A lone tryptophan sits on a helix of our target, the transcription factor Pcc1 from Methanosarcinaceae, and beside it runs a strand whose backbone pairs with CDR3 of a 126-residue nanobody.

Here is the target: MEATAESVFETDRAFLIYRSLMPEIETTVTERSEISLQVMGDKLTLKVIASDLISLRATMNTWLRLIQVAYEVLHTSMELQSS

And here is the starting nanobody: EVQLVESGGGVVQPGGSLRLSCAASGFTLGRHDMYWYRQAAGIERELIASINSKGRLLYVKSVKGRFTISRDNSENTMYLQMNSLRAEDTGLYYCAKYDYVEVNISTNEITEISYWGQGTLVTVSS

Modelled complex:
Amino acid sequence: MEATAESVFETDRAFLIYRSLMPEIETTVTERSEISLQVMGDKLTLKVIASDLISLRATMNTWLRLIQVAYEVLHTSMELQSS
Amino acid sequence: EVQLVESGGGVVQPGGSLRLSCAASGFTLGRHDMYWYRQAAGIERELIASINSKGRLLYVKSVKGRFTISRDNSENTMYLQMNSLRAEDTGLYYCAKYDYVEVNISTNEITEISYWGQGTLVTVSS
């Protein structure tokens, strides 16, 4: 692996963000990068390992955007929606 | 050892009320995020309510206004007050605690450390 990036989100909704991302997780196919998510307490950690910087940036941008959208949906609603 | 025990389920008529309890041992309930789930026959377990370690409450739309989650830290117990019960509320009710999740998205390998009670049955019928 040539390049690695890690982003940590500290939020009391870390687990809920993870759950809202499950459909995207289950449908993602990658052959040029390794992607992992970890939730422990209030921390959601995204780690990407890619073969080159172009792939690293594309993968990070995709998943950072997905996490931000999930966070903003949860943040603007004080209530859970039906899953 | 971490244990969760639900109680308070039973048979009730539509419009009735029940209070469920989730007694915890092996950890301090009030310092952790806690969840209520339910499972109707033929359906996957669904989240219905949560209380985080700072007391923030979240409810799914189908139960908001009818169900109230609370806790008593001196008894290390979480409660679910269920009012205005409907037939569709029938199911097995679980409390849960999640400690850790890790997902390798590239391999779909999931590691989850979570604890669940055995459930308490709620039946709403006339």

Every structure I describe, and every gain, loss or tie, is estimated by computer rather than measured. Residues are numbered sequentially along each chain, with no antibody scheme.

At the outset, the binder's V101, V103 and I105 make backbone hydrogen bonds to target V39, L37 and I35, and I105 reaches that tryptophan, W63. CDR2 faces the target's charged D12 and R13. We compare each mutant with the parent sequence, meaning the best design up to that point.

We begin in CDR2 with L58D, which replaces a leucine resting against target M78 and L80. This mutant is predicted to bind far more tightly. The aspartate forms a salt bridge with target R13 and touches L16 and L80, while binder K64 loses its bridge to target E79. Pairing with R13 plausibly outweighs that loss, and L58D joins the parent sequence.

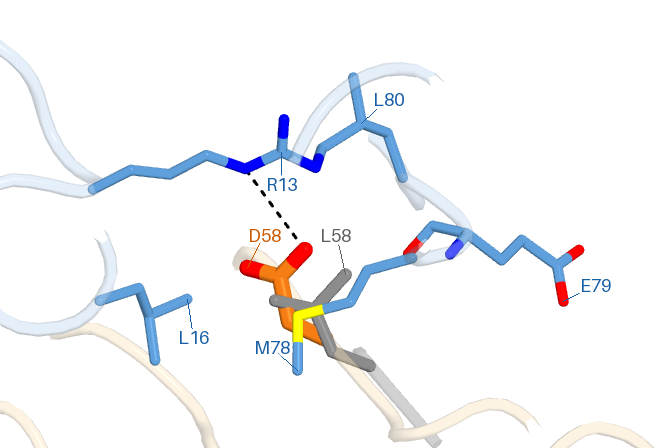
L58D is shown with the old side chain in gray, the new one in orange, and target R13, L16, M78, E79 and L80 in blue. Dashes in these pictures mark polar contacts in a single prediction; the text goes by what most predictions agree on, which may be fewer bonds.

Over in CDR3, S106R changes a serine that hydrogen bonds to target T30 and the backbone of S33 and I35. Predicted binding stays about the same. The arginine lies against target T30 and bridges to E34, apparently an even exchange of polar contacts. The parent sequence stands.

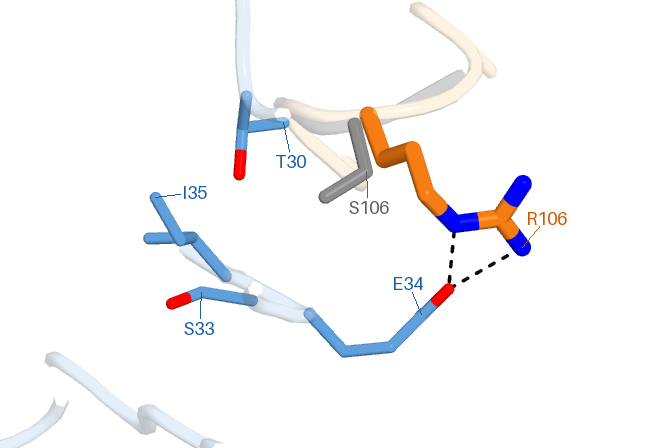
S106R appears with target T30, S33, E34 and I35.

L57H alters a CDR2 leucine that only grazes target Q81. The edit is predicted to make little difference, and we leave it behind. Histidine brushes target M78 and Q81, and binder D58 picks up M78, but position 57 seems too peripheral to matter much.

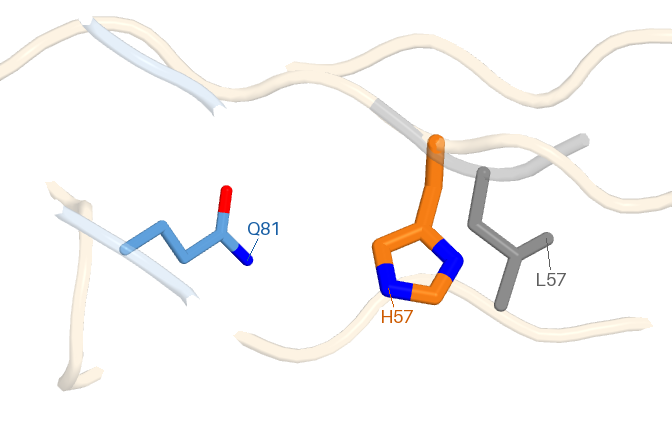
L57H is drawn beside target Q81.

Now take G55S with V101L. The CDR2 glycine has no lasting contact, while the CDR3 valine sits against target F15 and Y18. Together the edits are predicted to impair binding, so neither is kept. Serine stays clear of the target, and leucine retains both aromatic neighbors and the backbone bond to V39. The contacts do not explain the loss, and either edit could be responsible.

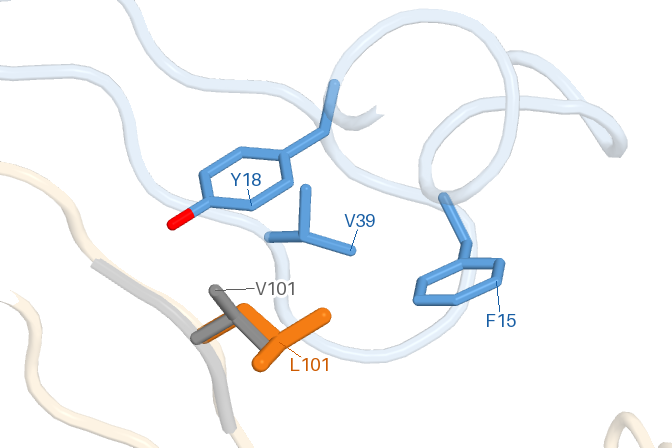
V101L is shown among target F15, Y18 and V39.

The next mutant combines R56S and E102A. In CDR2, R56 forms a salt bridge with target D12 but lies near the like charge of R13; in CDR3, E102 leans on target Q38. The pair is predicted to bind far more weakly and is dropped. Serine scarcely reaches D12, while alanine still meets Q38. Two charges disappear at once, and this comparison cannot divide the cost between them.

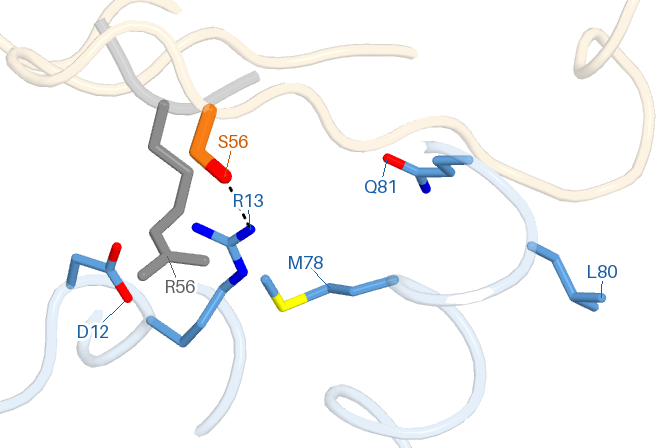
R56S is pictured with target D12, R13, M78, L80 and Q81.

What about V101W, at the valine that touches target F15 and Y18 and pairs with V39? It is predicted to impair binding severely. No reliable bound arrangement emerges, so there are no new contacts to inspect. An indole ring may be too bulky to let the strands pair, and the valine stays.

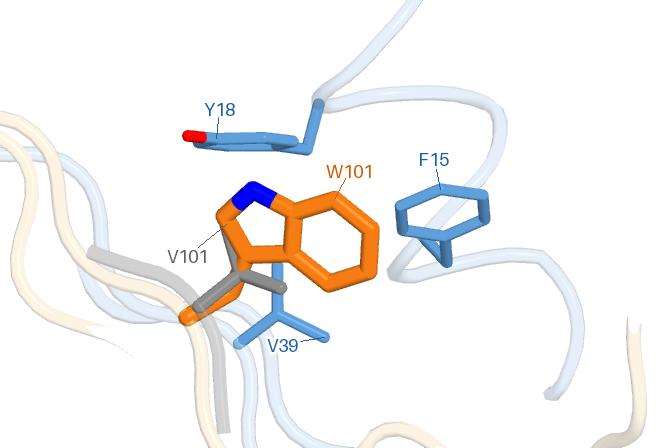
V101W is displayed with target F15, Y18 and V39.

Back in CDR2, N52S shortens an asparagine that hydrogen bonds to target D12. The mutant is predicted to bind more tightly. Serine keeps that bond and nestles against D12, binder K54 gains a salt bridge with target D42, and V101 gains contact with target V39. The smaller side chain may let the loop settle closer. We carry N52S forward.

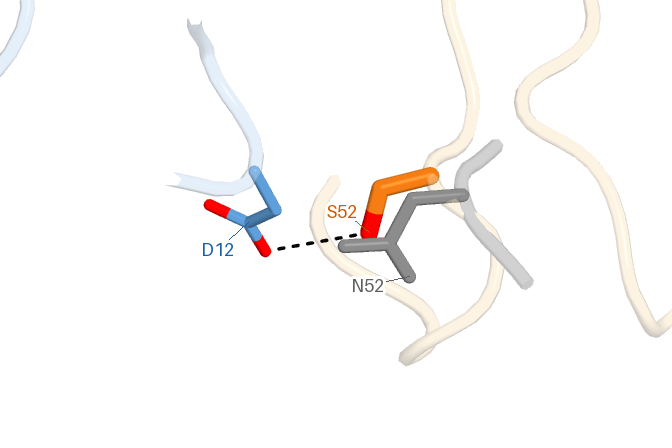
N52S is seen next to target D12.

Y100G and V103Y come together in CDR3. Y100 hydrogen bonds to target Q38 and lies across Q38 and M40, while V103 contacts target Y18 and I25 and pairs with the backbone of L37. Much weaker binding is predicted, and the parent sequence is retained. The complex cannot be modelled with confidence. Losing one ring could remove support and adding another could crowd the helix, but we cannot separate the two.

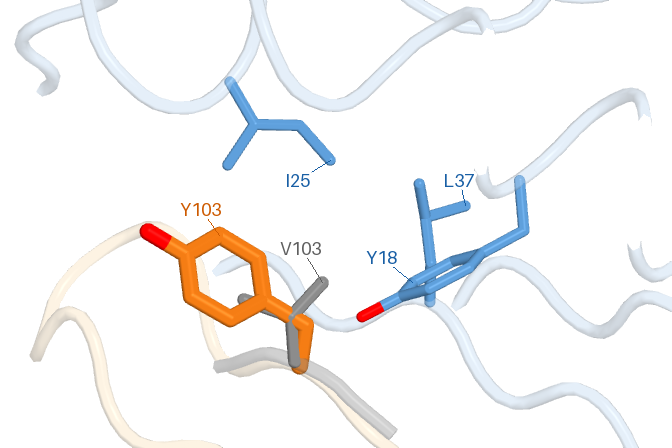
V103Y is shown with target Y18, I25 and L37.

S52G with D58S revisits two CDR2 positions, the serine bonded to target D12 and the aspartate that bridges to R13 and touches L16. The prediction is essentially unchanged, and neither edit is adopted. Glycine makes no stable contact, S58 meets target M78, and binder K54 loses its bridge to D42. Those contacts do not account for a tie, which cautions us against calling either salt bridge indispensable.

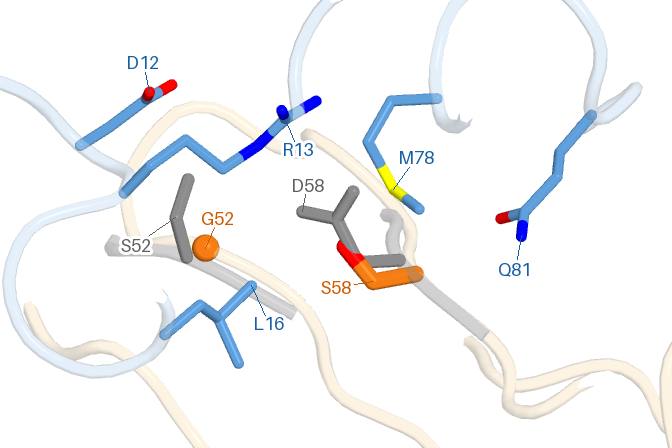
D58S and S52G appear with target D12, R13, L16, M78 and Q81.

Consider Y98V together with V101W. Both original CDR3 residues touch target F15, and V101 also meets Y18 and V39. This mutant is predicted to bind far more weakly, and we set it aside. It yields no trustworthy structure of the complex. Since V101W has a similar effect alone, we learn little about Y98V.

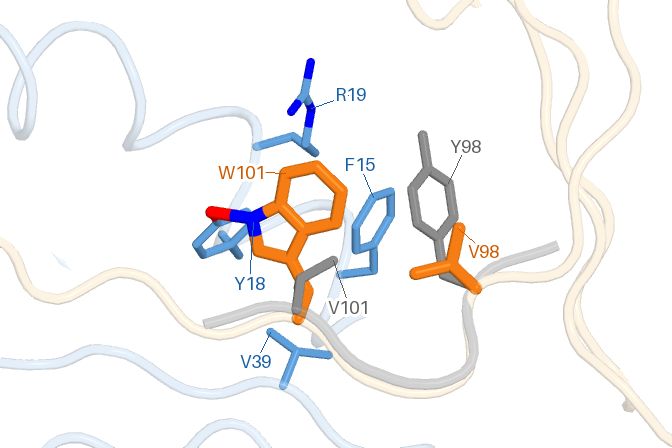
V101W and Y98V are drawn with target F15, Y18, R19 and V39.

Next, D33S is paired with S106R. In CDR1, D33 lies close to another acid, target D42; S106 has its hydrogen bonds to target T30, S33 and I35. The combination is predicted to improve binding, and both edits enter the parent sequence. S33 only skims target D12 and D42, while R106 contacts E31 and bridges to E34. Elsewhere, binder S53 gains a hydrogen bond to D42, K54 meets D12 and E102 meets S36, though R56 sits less snugly on D12. Because S106R alone is neutral in an earlier background, relief of charge repulsion by D33S is the likelier explanation.

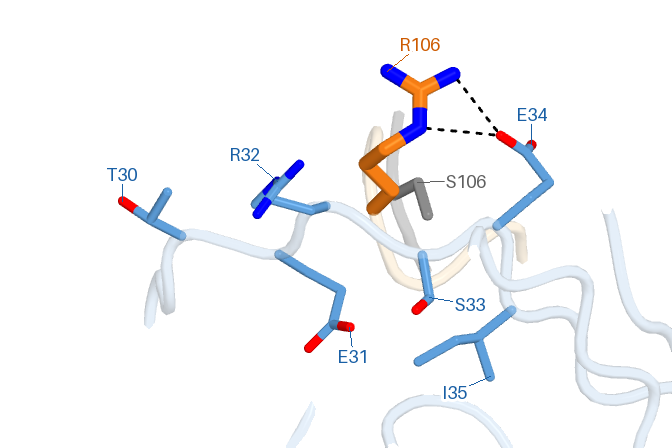
S106R is shown along target residues T30 through I35.

S53T adds a methyl group to the CDR2 serine now bonded to target D42. Predicted binding holds level. Threonine preserves the bond and adds some contact with D42, suggesting that the shared hydroxyl is what counts. We keep the serine.

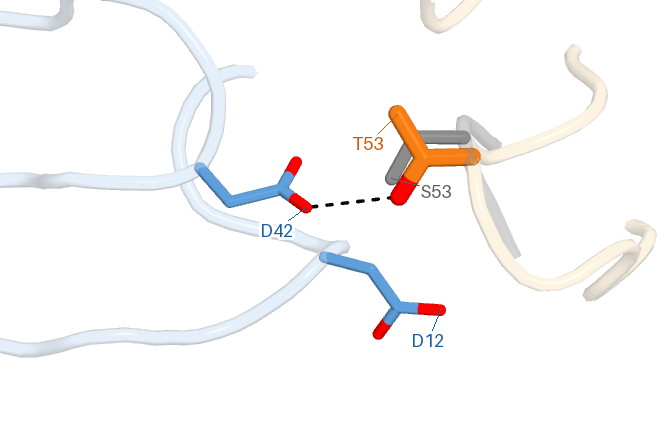
S53T is pictured with target D12 and D42.

N108A trims a CDR3 asparagine that lightly brushes target I25 and E26. The edit is predicted neither to improve nor to impair binding, and is not taken up. Alanine has no persistent contact, and there is probably little here to lose.

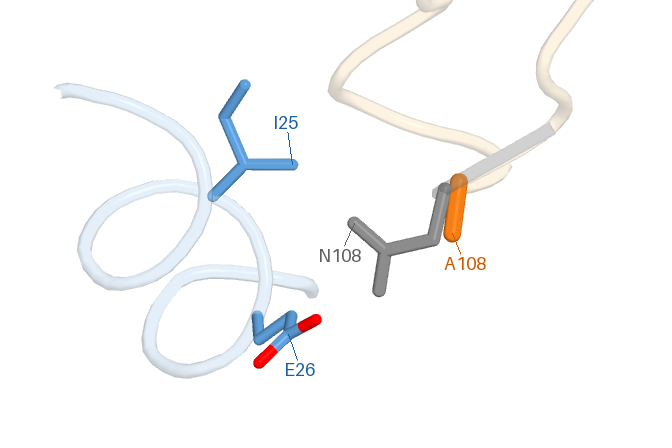
N108A appears with target I25 and E26.

Now R56S comes by itself, removing the arginine that bridges to target D12 and lies against R13. This mutant is predicted to bind about as tightly as the parent sequence, which stays as it is. Serine hydrogen bonds to both D12 and R13, so new bonds and less repulsion may offset the missing bridge. That casts suspicion on E102A in the earlier pair, although the background has changed since then.

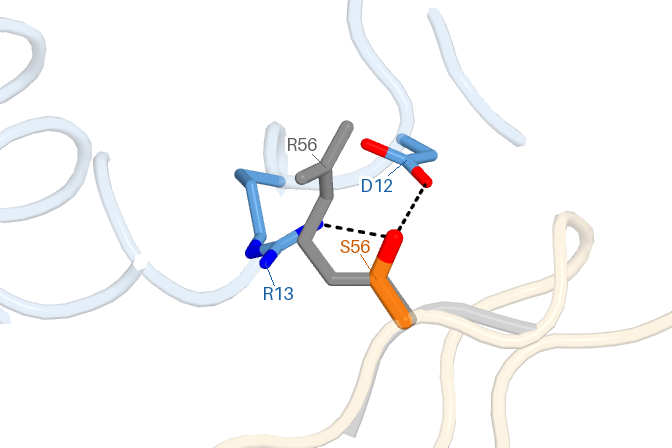
R56S is displayed beside target D12 and R13.

Y98F takes the hydroxyl off the CDR3 tyrosine lying against target F15. No appreciable change in binding is predicted. Phenylalanine makes the same contact, so the ring appears sufficient. The parent sequence keeps its tyrosine.

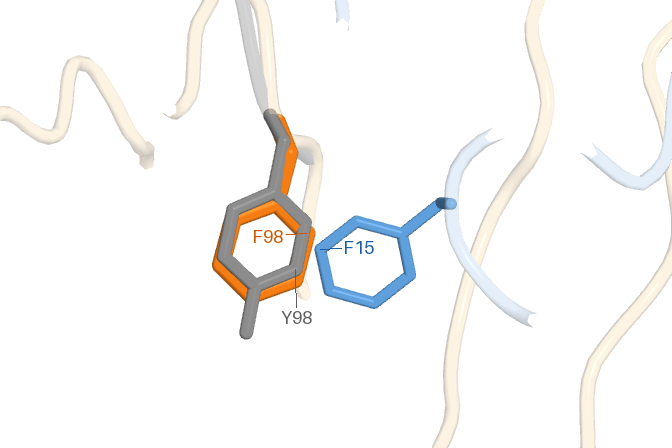
Y98F is drawn next to target F15.

K54Y with E102V replaces a CDR2 lysine touching target D12 and a CDR3 glutamate touching S36 and Q38. These edits are predicted to impair binding greatly, and both are discarded. Tyrosine still meets D12, but valine keeps only Q38. Binder V101 also loses its side-chain contacts with target F15 and V39, although V103 gains one with L37. The paired strand may have shifted. Both mutants that replace E102 fare badly, yet neither isolates it.

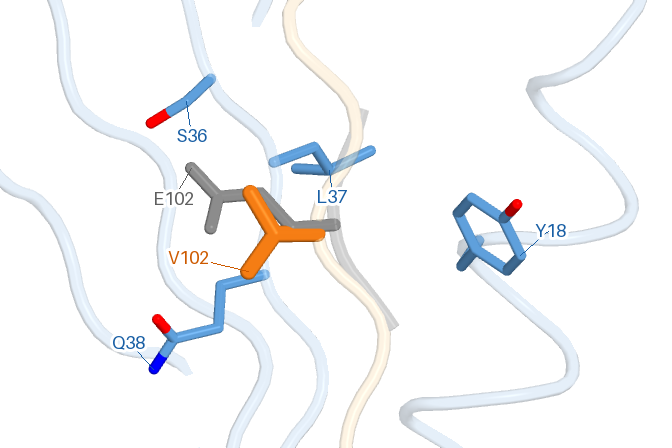
E102V is shown with target Y18, S36, L37 and Q38.

The best design of the series therefore carries D33S, N52S, L58D and S106R, and is predicted to bind far more tightly than the start, with a confidently modelled interface.

Its sequence is: EVQLVESGGGVVQPGGSLRLSCAASGFTLGRHSMYWYRQAAGIERELIASISSKGRLDYVKSVKGRFTISRDNSENTMYLQMNSLRAEDTGLYYCAKYDYVEVNIRTNEITEISYWGQGTLVTVSS

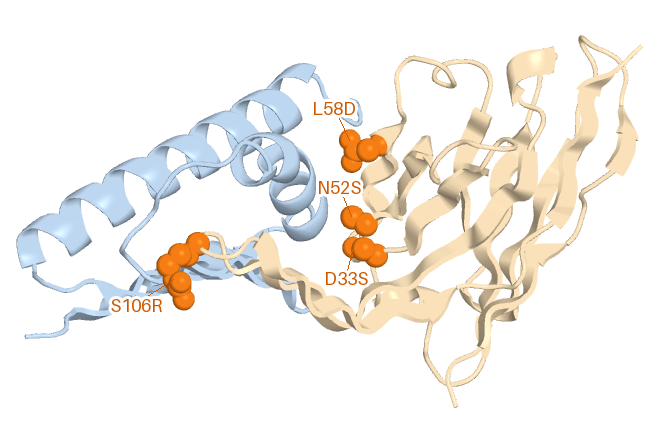
The whole final complex shows the target in pale blue and the binder in pale orange, with side chains that differ from the start as orange spheres.

So what does this target want? The predictions favor a CDR3 strand paired with target I35, L37 and V39, carrying compact hydrophobic side chains at binder positions 101, 103 and 105 toward target F15, Y18, I25 and W63. They accept either tyrosine or phenylalanine at 98 and either serine or arginine at 106. They also favor retaining Y100 and E102, though that evidence comes from paired edits.

Facing target D12, R13 and D42, the predictions favor small polar residues on the binder: serine over asparagine at 52, aspartate over leucine at 58, and probably a neutral residue at 33. This side tolerates several alternatives, including threonine at 53 and serine at 56. What the predictions discourage is tryptophan at 101 and, less certainly, a bulky ring at 103 or an acid placed next to target D42.